Sequence Changes in an Antibody Fv Against a Helicobacter Thioesterase

The target was a thioesterase from an unclassified Helicobacter.

Target sequence: MEEEQYNFDDINELKIYKKINKELCGEIAEIEPNKAIVKFTPSEKMIIDDSMIIHYGFVFSSASFCAMAAVNKPNSMIIYSEVKFLSPIELGNEVTFKANSLQSDLKKREVLVEGFLYNIKIFDAIFHIVVFEKSMFKIDFKSIT

The binder was an antibody Fv, a heavy-chain variable domain (VH) paired with a light-chain variable domain (VL), with residues numbered sequentially along each chain.

Starting binder sequence: VH: EVQLVESGGGLVQPKGSLKLSCAASGFKLSVYEMNWVRQAPGKGLEWVARIRSKSSDYVTYYADSVKDRFTISRDDSQSMLYLQMNNLKTEDTAMYYCVREQGLYWGQGTSVTVSS VL: DIQMTQSPASLSASVGETVTITCRASGNILRVLAWFQQKQGKSPQLLVYNARRLIDGVPSRFSGSGSGTQYSLKINSLQPEDFGSYYCQHYYNNPLTFGGGTKLEIK

Structures and outcomes alike were computed, not measured: the effect of each sequence change was inferred from how a structure prediction model scored the interface.

The first variant carried two VH substitutions, S30R in CDR-H1 and S56R in CDR-H2. Ser30 had no steady contact with the target, and Ser56 only brushed target Glu27. In terms of binding the target, S30R with S56R presumably made the binder superior to the starting design, and the pair was carried forward as the incumbent. Arg56 now lay against target Glu27, formed a salt bridge with it and hydrogen-bonded to target Thr41, whereas Arg30 made only marginal contact with target Ala29 and Glu30. VL Arg53 also gained a hydrogen bond to target Ser87. A positive charge placed beside an acidic residue probably helped, although the two substitutions were not separated.

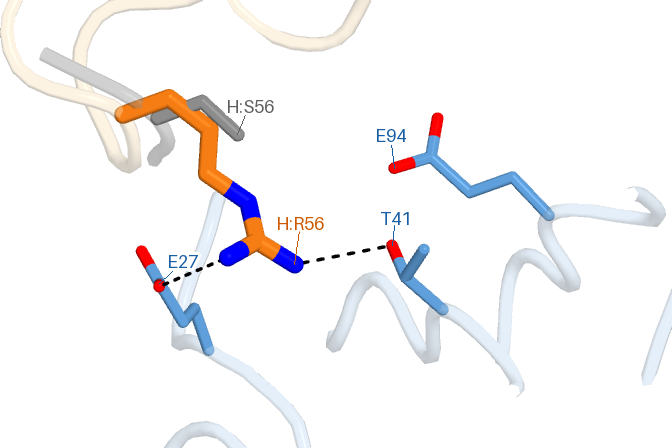
VH S56R near target Glu27, Thr41 and Glu94, with the old side chain in gray, the new one in orange and the target's residues in blue. Each close-up shows one of several predicted models, with close polar atoms joined by dashes; the text goes by what most predictions agree on, which may be fewer bonds.

The second variant combined VH Y32F in CDR-H1 with three CDR-L2 substitutions, VL N50S, R52H and I55L. Tyr32 had touched target Lys39 and Thr96 only lightly. Asn50 packed against target Glu90 and hydrogen-bonded to Glu90 and Asn93, Arg52 formed a salt bridge with Glu90 and a hydrogen bond to the backbone of Ser51, and Ile55 packed against Tyr118. Our calculations indicated that this set favored complex formation with the target relative to the incumbent, and all four changes were kept. Ser50 retained the packing on Glu90 and the bond to Asn93, His52 packed on and hydrogen-bonded to Glu90, and Leu55 still covered Tyr118. Phe32 kept a slight contact with Lys39, while the backbone hydrogen bond from VH Val31 to Lys39 was lost. The contacts do not explain the gain, since the listed polar interactions became fewer.

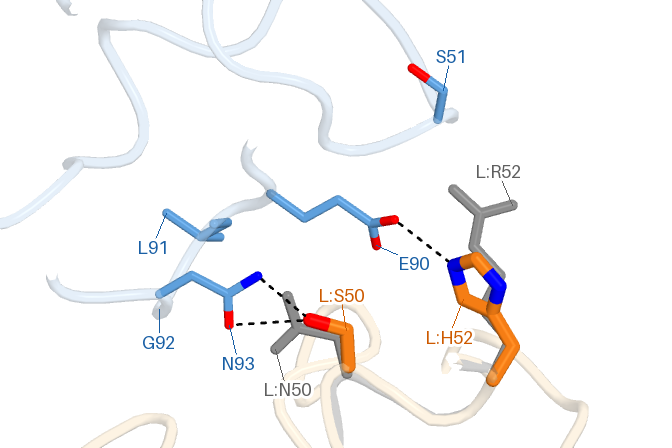
VL N50S and R52H near target Ser51, Glu90, Leu91, Gly92 and Asn93.

The next variant paired VH L29F in CDR-H1 with VL L96V in CDR-L3. Neither leucine had a steady contact with the target. The way I see it, L29F with L96V was a predicted non-event for binding, and the incumbent was retained. Phe29 and Val96 also stayed clear of the target, and the only shift was in VL Tyr91, which packed on target Asn93 instead of Gly92. Side chains that do not reach the target can act only indirectly, which probably accounts for the small effect.

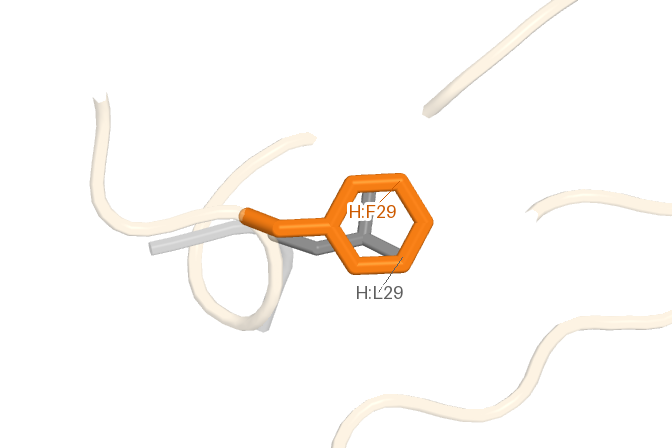
VH L29F, with no target residue close enough to be drawn.

Two hydrophobic residues were then exchanged for aromatic ones, VH L104Y in CDR-H3 and VL L55F in CDR-L2. Leu104 had packed on target Tyr118 and Asn119, and Leu55 on Tyr118. Following L104Y and L55F, this binder was predicted to bind the target less tightly than the incumbent, which stayed in place. Both new rings still lay against Tyr118, but position 104 no longer covered Asn119. The hydrogen bond from VH Tyr105 to Asn119 disappeared, as did the packing of VL Ser50 on Glu90 and of VL Asp56 on Ile120. The bulkier side chains may have disturbed their neighbors, though which one mattered was not resolved.

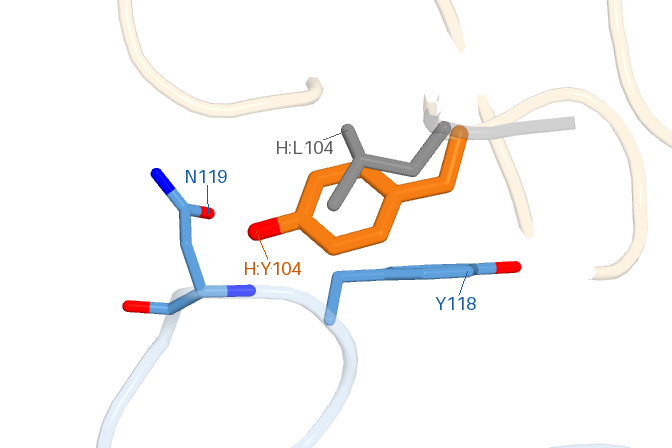
VH L104Y near target Tyr118 and Asn119.

A variant with four substitutions followed: VH R52I and S55R in CDR-H2, VL L30K in CDR-L1 and VL Y92E in CDR-L3. Arg52 had no steady target contact, and Ser55 packed on target Glu27. Leu30 packed on target Glu44, Met52 and Leu91, while Tyr92 packed on and hydrogen-bonded to Glu44. In terms of binding the target, this combination presumably made the binder inferior to the incumbent, and it was set aside. Arg55 gained salt bridges with Glu27 and Glu94, and Lys30 kept its packing while adding a salt bridge with Glu44. Glu92, however, made no steady contact, and Ile52 made none either. VH Val31 lost its packing on Ala29, and VL Arg53 its hydrogen bond to the backbone of Pro88. Glu92 and target Glu44 carry like charges, a likely reason for the lost contact there.

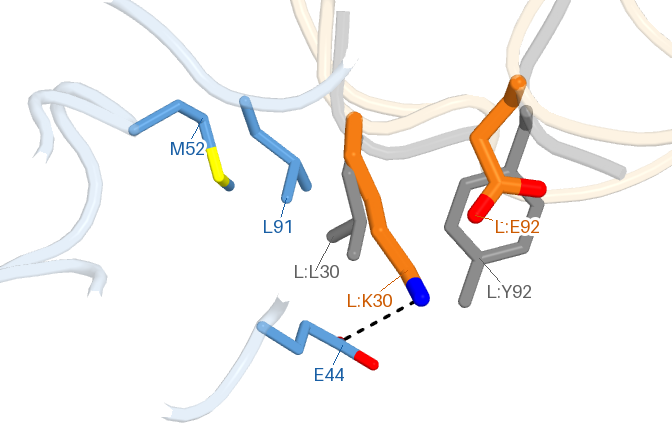
VL L30K and Y92E near target Glu44, Met52 and Leu91.

Two VL positions changed in the following variant: Y49I in the framework and R53L in CDR-L2. Tyr49 had packed on target Leu117 and Tyr118. Arg53 had formed a salt bridge with Glu90 and hydrogen bonds to Ser87 and to the backbone of Pro88. Our calculations indicated that Y49I with R53L disfavored complex formation with the target, so the incumbent stood. Ile49 still packed on Leu117 and Tyr118, but Leu53 merely grazed Glu90. Leucine has no charge with which to replace the salt bridge, and this was the plainest loss among the contacts.

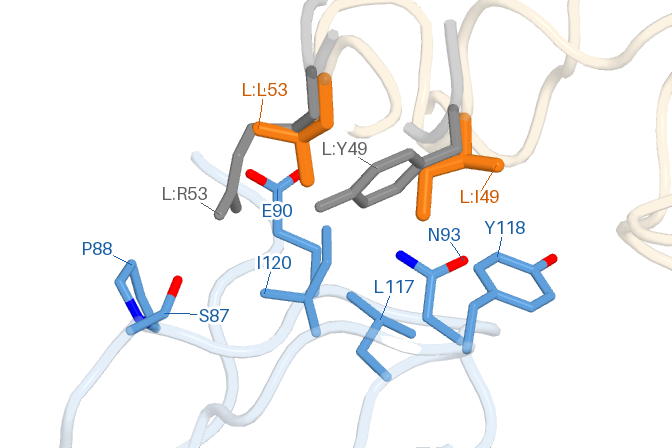
VL Y49I and R53L near target Ser87, Pro88, Glu90, Asn93, Leu117, Tyr118 and Ile120.

Another variant joined VH F32Q, R56N and Q102G with VL L55S. Phe32 touched target Lys39 lightly. Arg56, in the incumbent's model, packed on Glu27, hydrogen-bonded to Thr41 and formed a salt bridge with Glu94. VH Gln102, in CDR-H3, and VL Leu55 both packed on Tyr118. The way I see it, this set was a large predicted loss for binding, and none of it was kept. Asn56 barely met Glu27 and Lys39, Ser55 had no steady contact, Gln32 touched Lys39 as lightly as before, and Gly102 offered only a backbone hydrogen bond to Tyr118. The salt bridge between VH Glu101 and Lys39 was also lost. The removal of a charge and of hydrophobic surface together probably contributed.

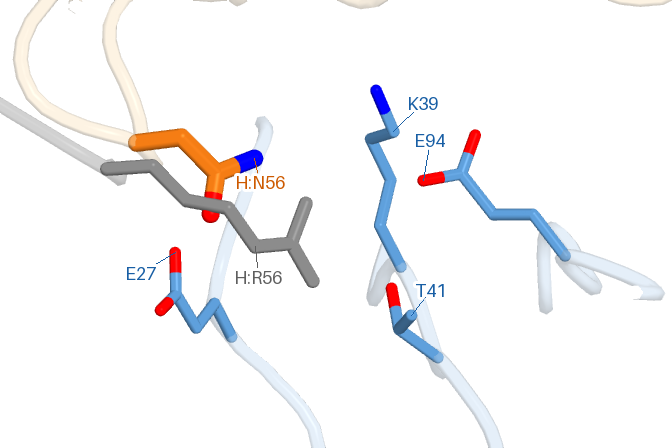
VH R56N near target Glu27, Lys39, Thr41 and Glu94.

The variant after that held VH F32L and L104W with VL L30D and Y92R. The residues replaced were Phe32, lightly touching target Lys39; Leu104, packed on Tyr118 and Asn119; Leu30, packed on Glu44, Met52 and Leu91; and Tyr92, packed on and hydrogen-bonded to Glu44. Following these substitutions, this binder was predicted to bind the target far less tightly than the incumbent, which was retained. The model did not place the complex reliably, so no new contacts can be described. Asp30 would bring a negative charge to a site that had adjoined acidic Glu44, which may have been one difficulty among several.

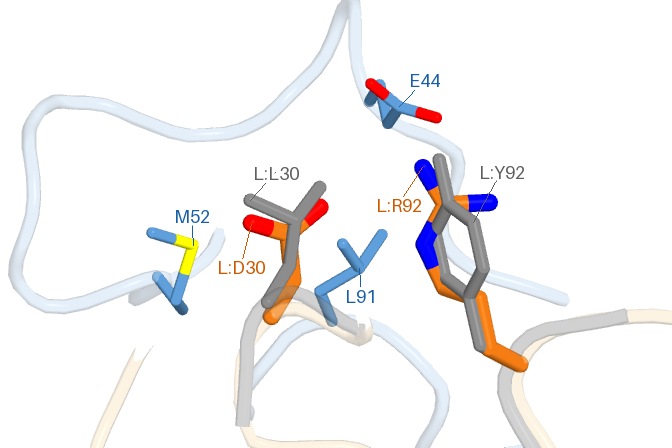
VL L30D and Y92R laid onto the incumbent's pose, near target Glu44, Met52 and Leu91.

A smaller change paired VH S55A in CDR-H2 with VL V32A in CDR-L1. Ser55 had packed on target Glu27, and Val32 on Leu91 and Gly92. In terms of binding the target, S55A with V32A presumably made the binder far inferior to the incumbent, and both were dropped. Ala55 still packed on Glu27, whereas Ala32 only just reached Leu91. Alanine's smaller hydrophobic surface at VL position 32 is a plausible cause, but the effect of S55A was not isolated.

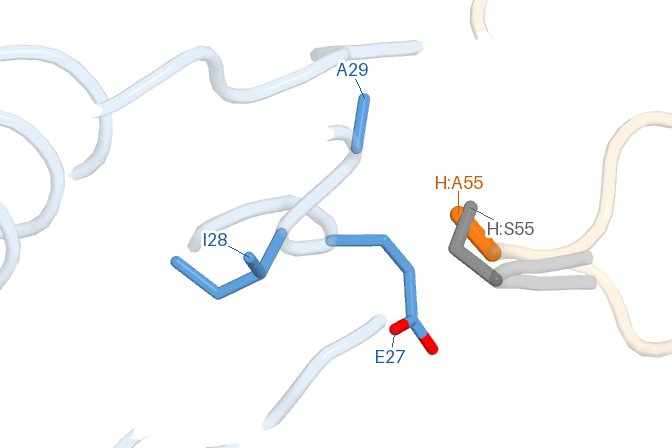
VH S55A near target Glu27, Ile28 and Ala29.

Next came VL L30I in CDR-L1 with VL Y49L in the framework. Leu30 had packed on target Glu44, Met52 and Leu91, and Tyr49 on Leu117 and Tyr118. Our calculations indicated that L30I with Y49L strongly disfavored complex formation with the target, and the incumbent was unchanged. Ile30 kept only Leu91, and Leu49 only Tyr118. VL Arg53 and Leu55 gained packing on Ile120, and Arg53 on Leu117 as well, but VH Tyr105 lost its hydrogen bond to Asn119, VL Val32 its packing on Leu91 and VL Ser50 its packing on Glu90. Because isoleucine and leucine are similarly hydrophobic, side-chain shape may have mattered at position 30.

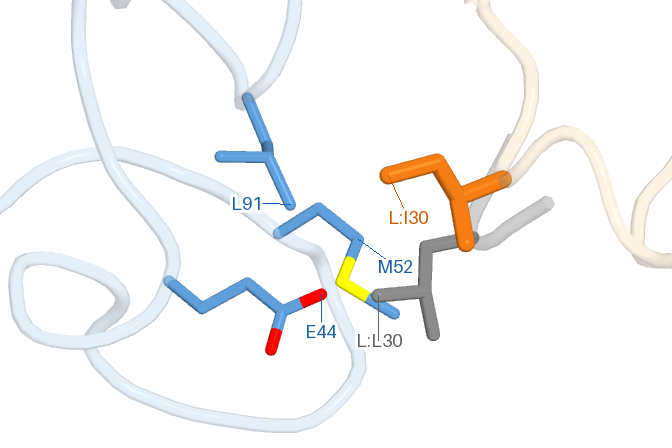
VL L30I near target Glu44, Met52 and Leu91.

VH G103F in CDR-H3 was then combined with VL L96V, a substitution seen earlier beside L29F. Neither Gly103 nor Leu96 had a steady target contact. The way I see it, G103F with L96V was a predicted gain for binding, and the pair entered the incumbent. Phe103 and Val96 still did not touch the target. Elsewhere, VH Val31 regained its backbone hydrogen bond to Lys39, and the side chain of VH Gln102 hydrogen-bonded to the backbone of Glu94, while VL Tyr91 lost its packing on Gly92. Any benefit was therefore probably indirect, perhaps through the arrangement of neighboring residues.

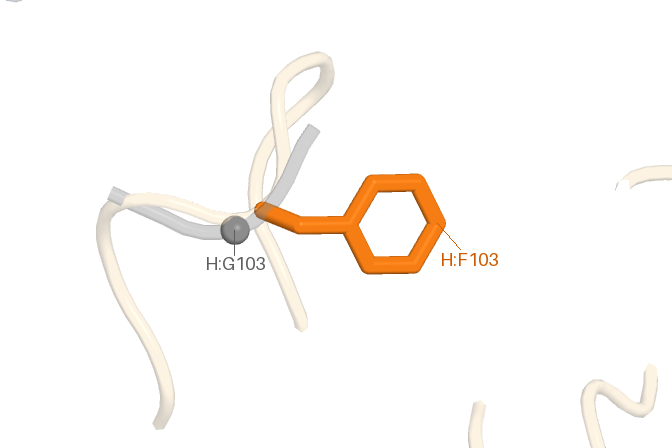
VH G103F, with no target residue close enough to be drawn.

From this incumbent, a variant took VH R30Y and L104T with VL S50K and Y92G. Arg30 had only light contact with target Ala29 and Glu30, and Leu104 packed on Tyr118. Ser50 packed on Glu90 and hydrogen-bonded to Asn93, and Tyr92 packed on and hydrogen-bonded to Glu44. Following these four changes, this binder was predicted to bind the target far less tightly than the incumbent, which was kept. Again the modelled placement was too uncertain for contacts to be read. Glycine has no side chain to replace what Tyr92 offered Glu44, which may be part of the reason.

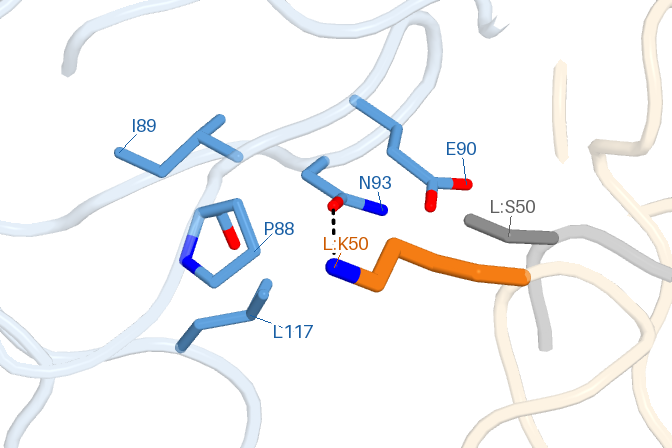
VL S50K near target Pro88, Ile89, Glu90, Asn93 and Leu117.

VL R31Q in CDR-L1 and VL L55Y in CDR-L2 were tried together. Arg31 had packed on target Met52, and Leu55 on Tyr118. In terms of binding the target, R31Q with L55Y presumably made the binder on par with the incumbent, which was left as it was. Gln31 still packed on Met52 and Tyr55 on Tyr118, and VL Tyr91 packed on Gly92 once more. The preserved contacts are consistent with the unchanged prediction.

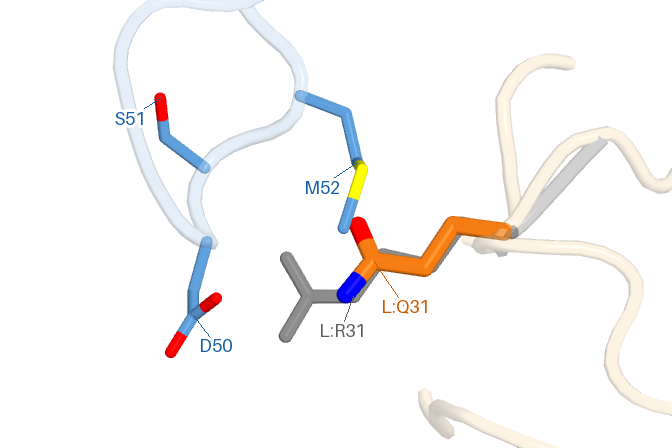
VL R31Q near target Asp50, Ser51 and Met52.

Two further CDR-L2 substitutions, VL S50Q and D56K, formed another variant. Ser50 had packed on target Glu90 and hydrogen-bonded to Asn93, and Asp56 had packed on Ile120. Our calculations indicated that S50Q with D56K strongly disfavored complex formation with the target, and neither was adopted. Gln50 kept both interactions and also packed on Asn93, but Lys56 barely met Ile120. VL His52 lost its packing on Glu90, and VH Val31 its packing on Lys39. The longer glutamine may have crowded its surroundings.

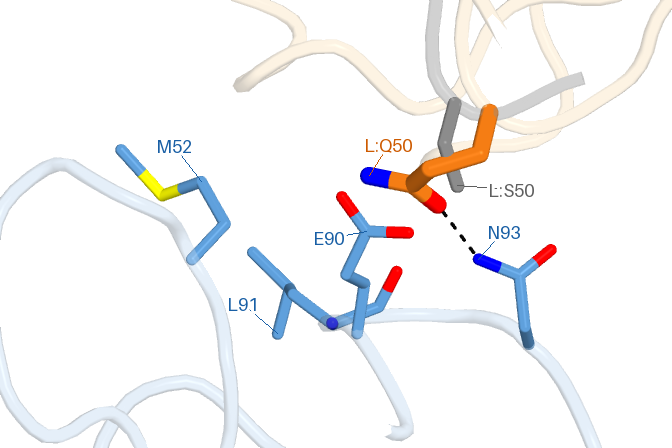
VL S50Q near target Met52, Glu90, Leu91 and Asn93.

VH R56F in CDR-H2 was joined with VL R31Y in CDR-L1. Arg56 had packed on target Glu27 and formed a salt bridge with it, and Arg31 had packed on Met52. The way I see it, R56F with R31Y was a large predicted loss for binding, and the incumbent remained. Phe56 still packed on Glu27 and Tyr31 on Met52, but the salt bridge was gone. So was the packing of VH Val31 on Lys39 and of VL His52 on Glu90. Phenylalanine cannot answer the charge of Glu27, a likely contributor.

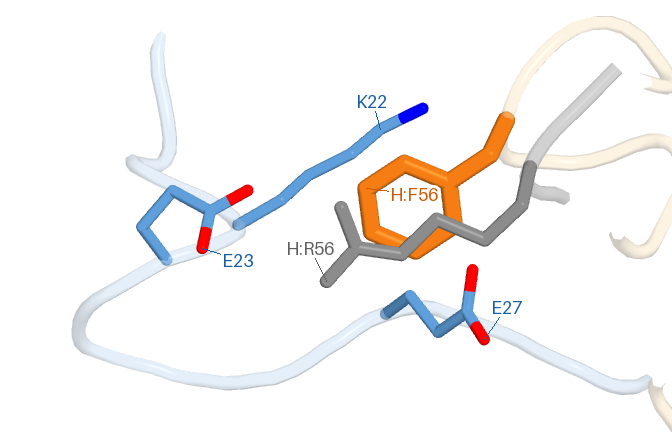
VH R56F near target Lys22, Glu23 and Glu27.

A variant with VL S50D in CDR-L2 and VL Y91M in CDR-L3 was also modelled. Ser50 had packed on target Glu90 and hydrogen-bonded to Asn93, and Tyr91 had hydrogen-bonded to Asn93. Following S50D and Y91M, this binder was predicted to bind the target far less tightly than the incumbent, and the changes were discarded. Asp50 kept its contacts but set a negative charge close to Glu90, while Met91 only skimmed Tyr118. VH Tyr105 lost its hydrogen bond to Asn119, VL Leu55 its packing on Tyr118 and VL Asp56 its packing on Ile120. Repulsion between the like charges probably weighed against the variant.

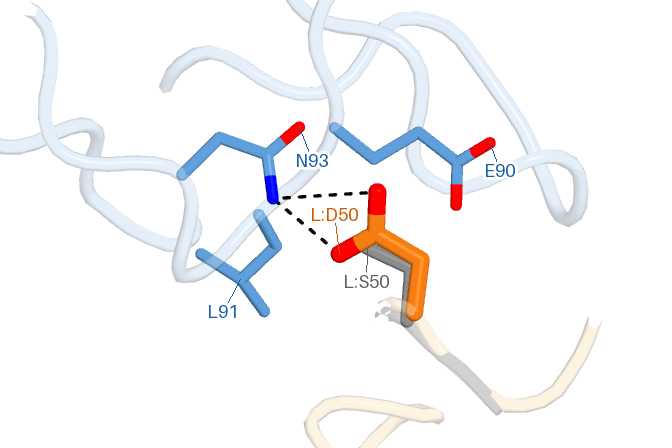
VL S50D near target Glu90, Leu91 and Asn93.

The best design overall was thus the incumbent formed when G103F and L96V were added. It carried VH S30R, Y32F, S56R and G103F with VL N50S, R52H, I55L and L96V, and it was predicted to bind far better than the starting design.

Final binder sequence: VH: EVQLVESGGGLVQPKGSLKLSCAASGFKLRVFEMNWVRQAPGKGLEWVARIRSKSRDYVTYYADSVKDRFTISRDDSQSMLYLQMNNLKTEDTAMYYCVREQFLYWGQGTSVTVSS VL: DIQMTQSPASLSASVGETVTITCRASGNILRVLAWFQQKQGKSPQLLVYSAHRLLDGVPSRFSGSGSGTQYSLKINSLQPEDFGSYYCQHYYNNPVTFGGGTKLEIK

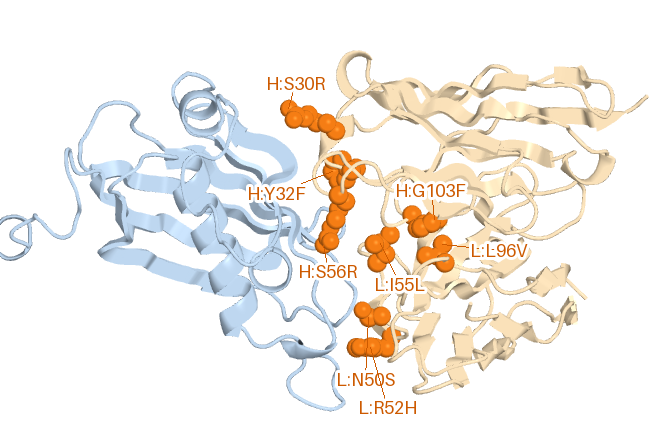
The whole final complex, with the target in pale blue, the binder in pale orange and the side chains that differ from the start as orange spheres.

Taken together, the predictions favored a binder that answers this target's acidic surface with positive or neutral polar groups and covers its hydrophobic patches closely. At VH position 56, arginine suited Glu27, and variants with asparagine or phenylalanine there fared far worse. VL Arg53 appeared to serve Glu90 in the same way. VL position 50 favored a small, neutral serine beside Glu90, since variants with lysine, glutamine or aspartate all lost heavily. VL Tyr92 was best left to meet Glu44, as glutamate, arginine and glycine all appeared in losing variants. Leucine was favored at VL position 30 and at VH position 104, valine at VL position 32 and tyrosine at VL position 49. VL position 55 needed a hydrophobic or aromatic side chain against Tyr118: leucine served, tyrosine was tolerated, and serine lost the contact. The things to avoid were added negative charge near Glu44 or Glu90 and the trimming of side chains that cover the target. Because every variant changed at least two residues, these remain lessons about positions seen in combination, not proven effects of single substitutions.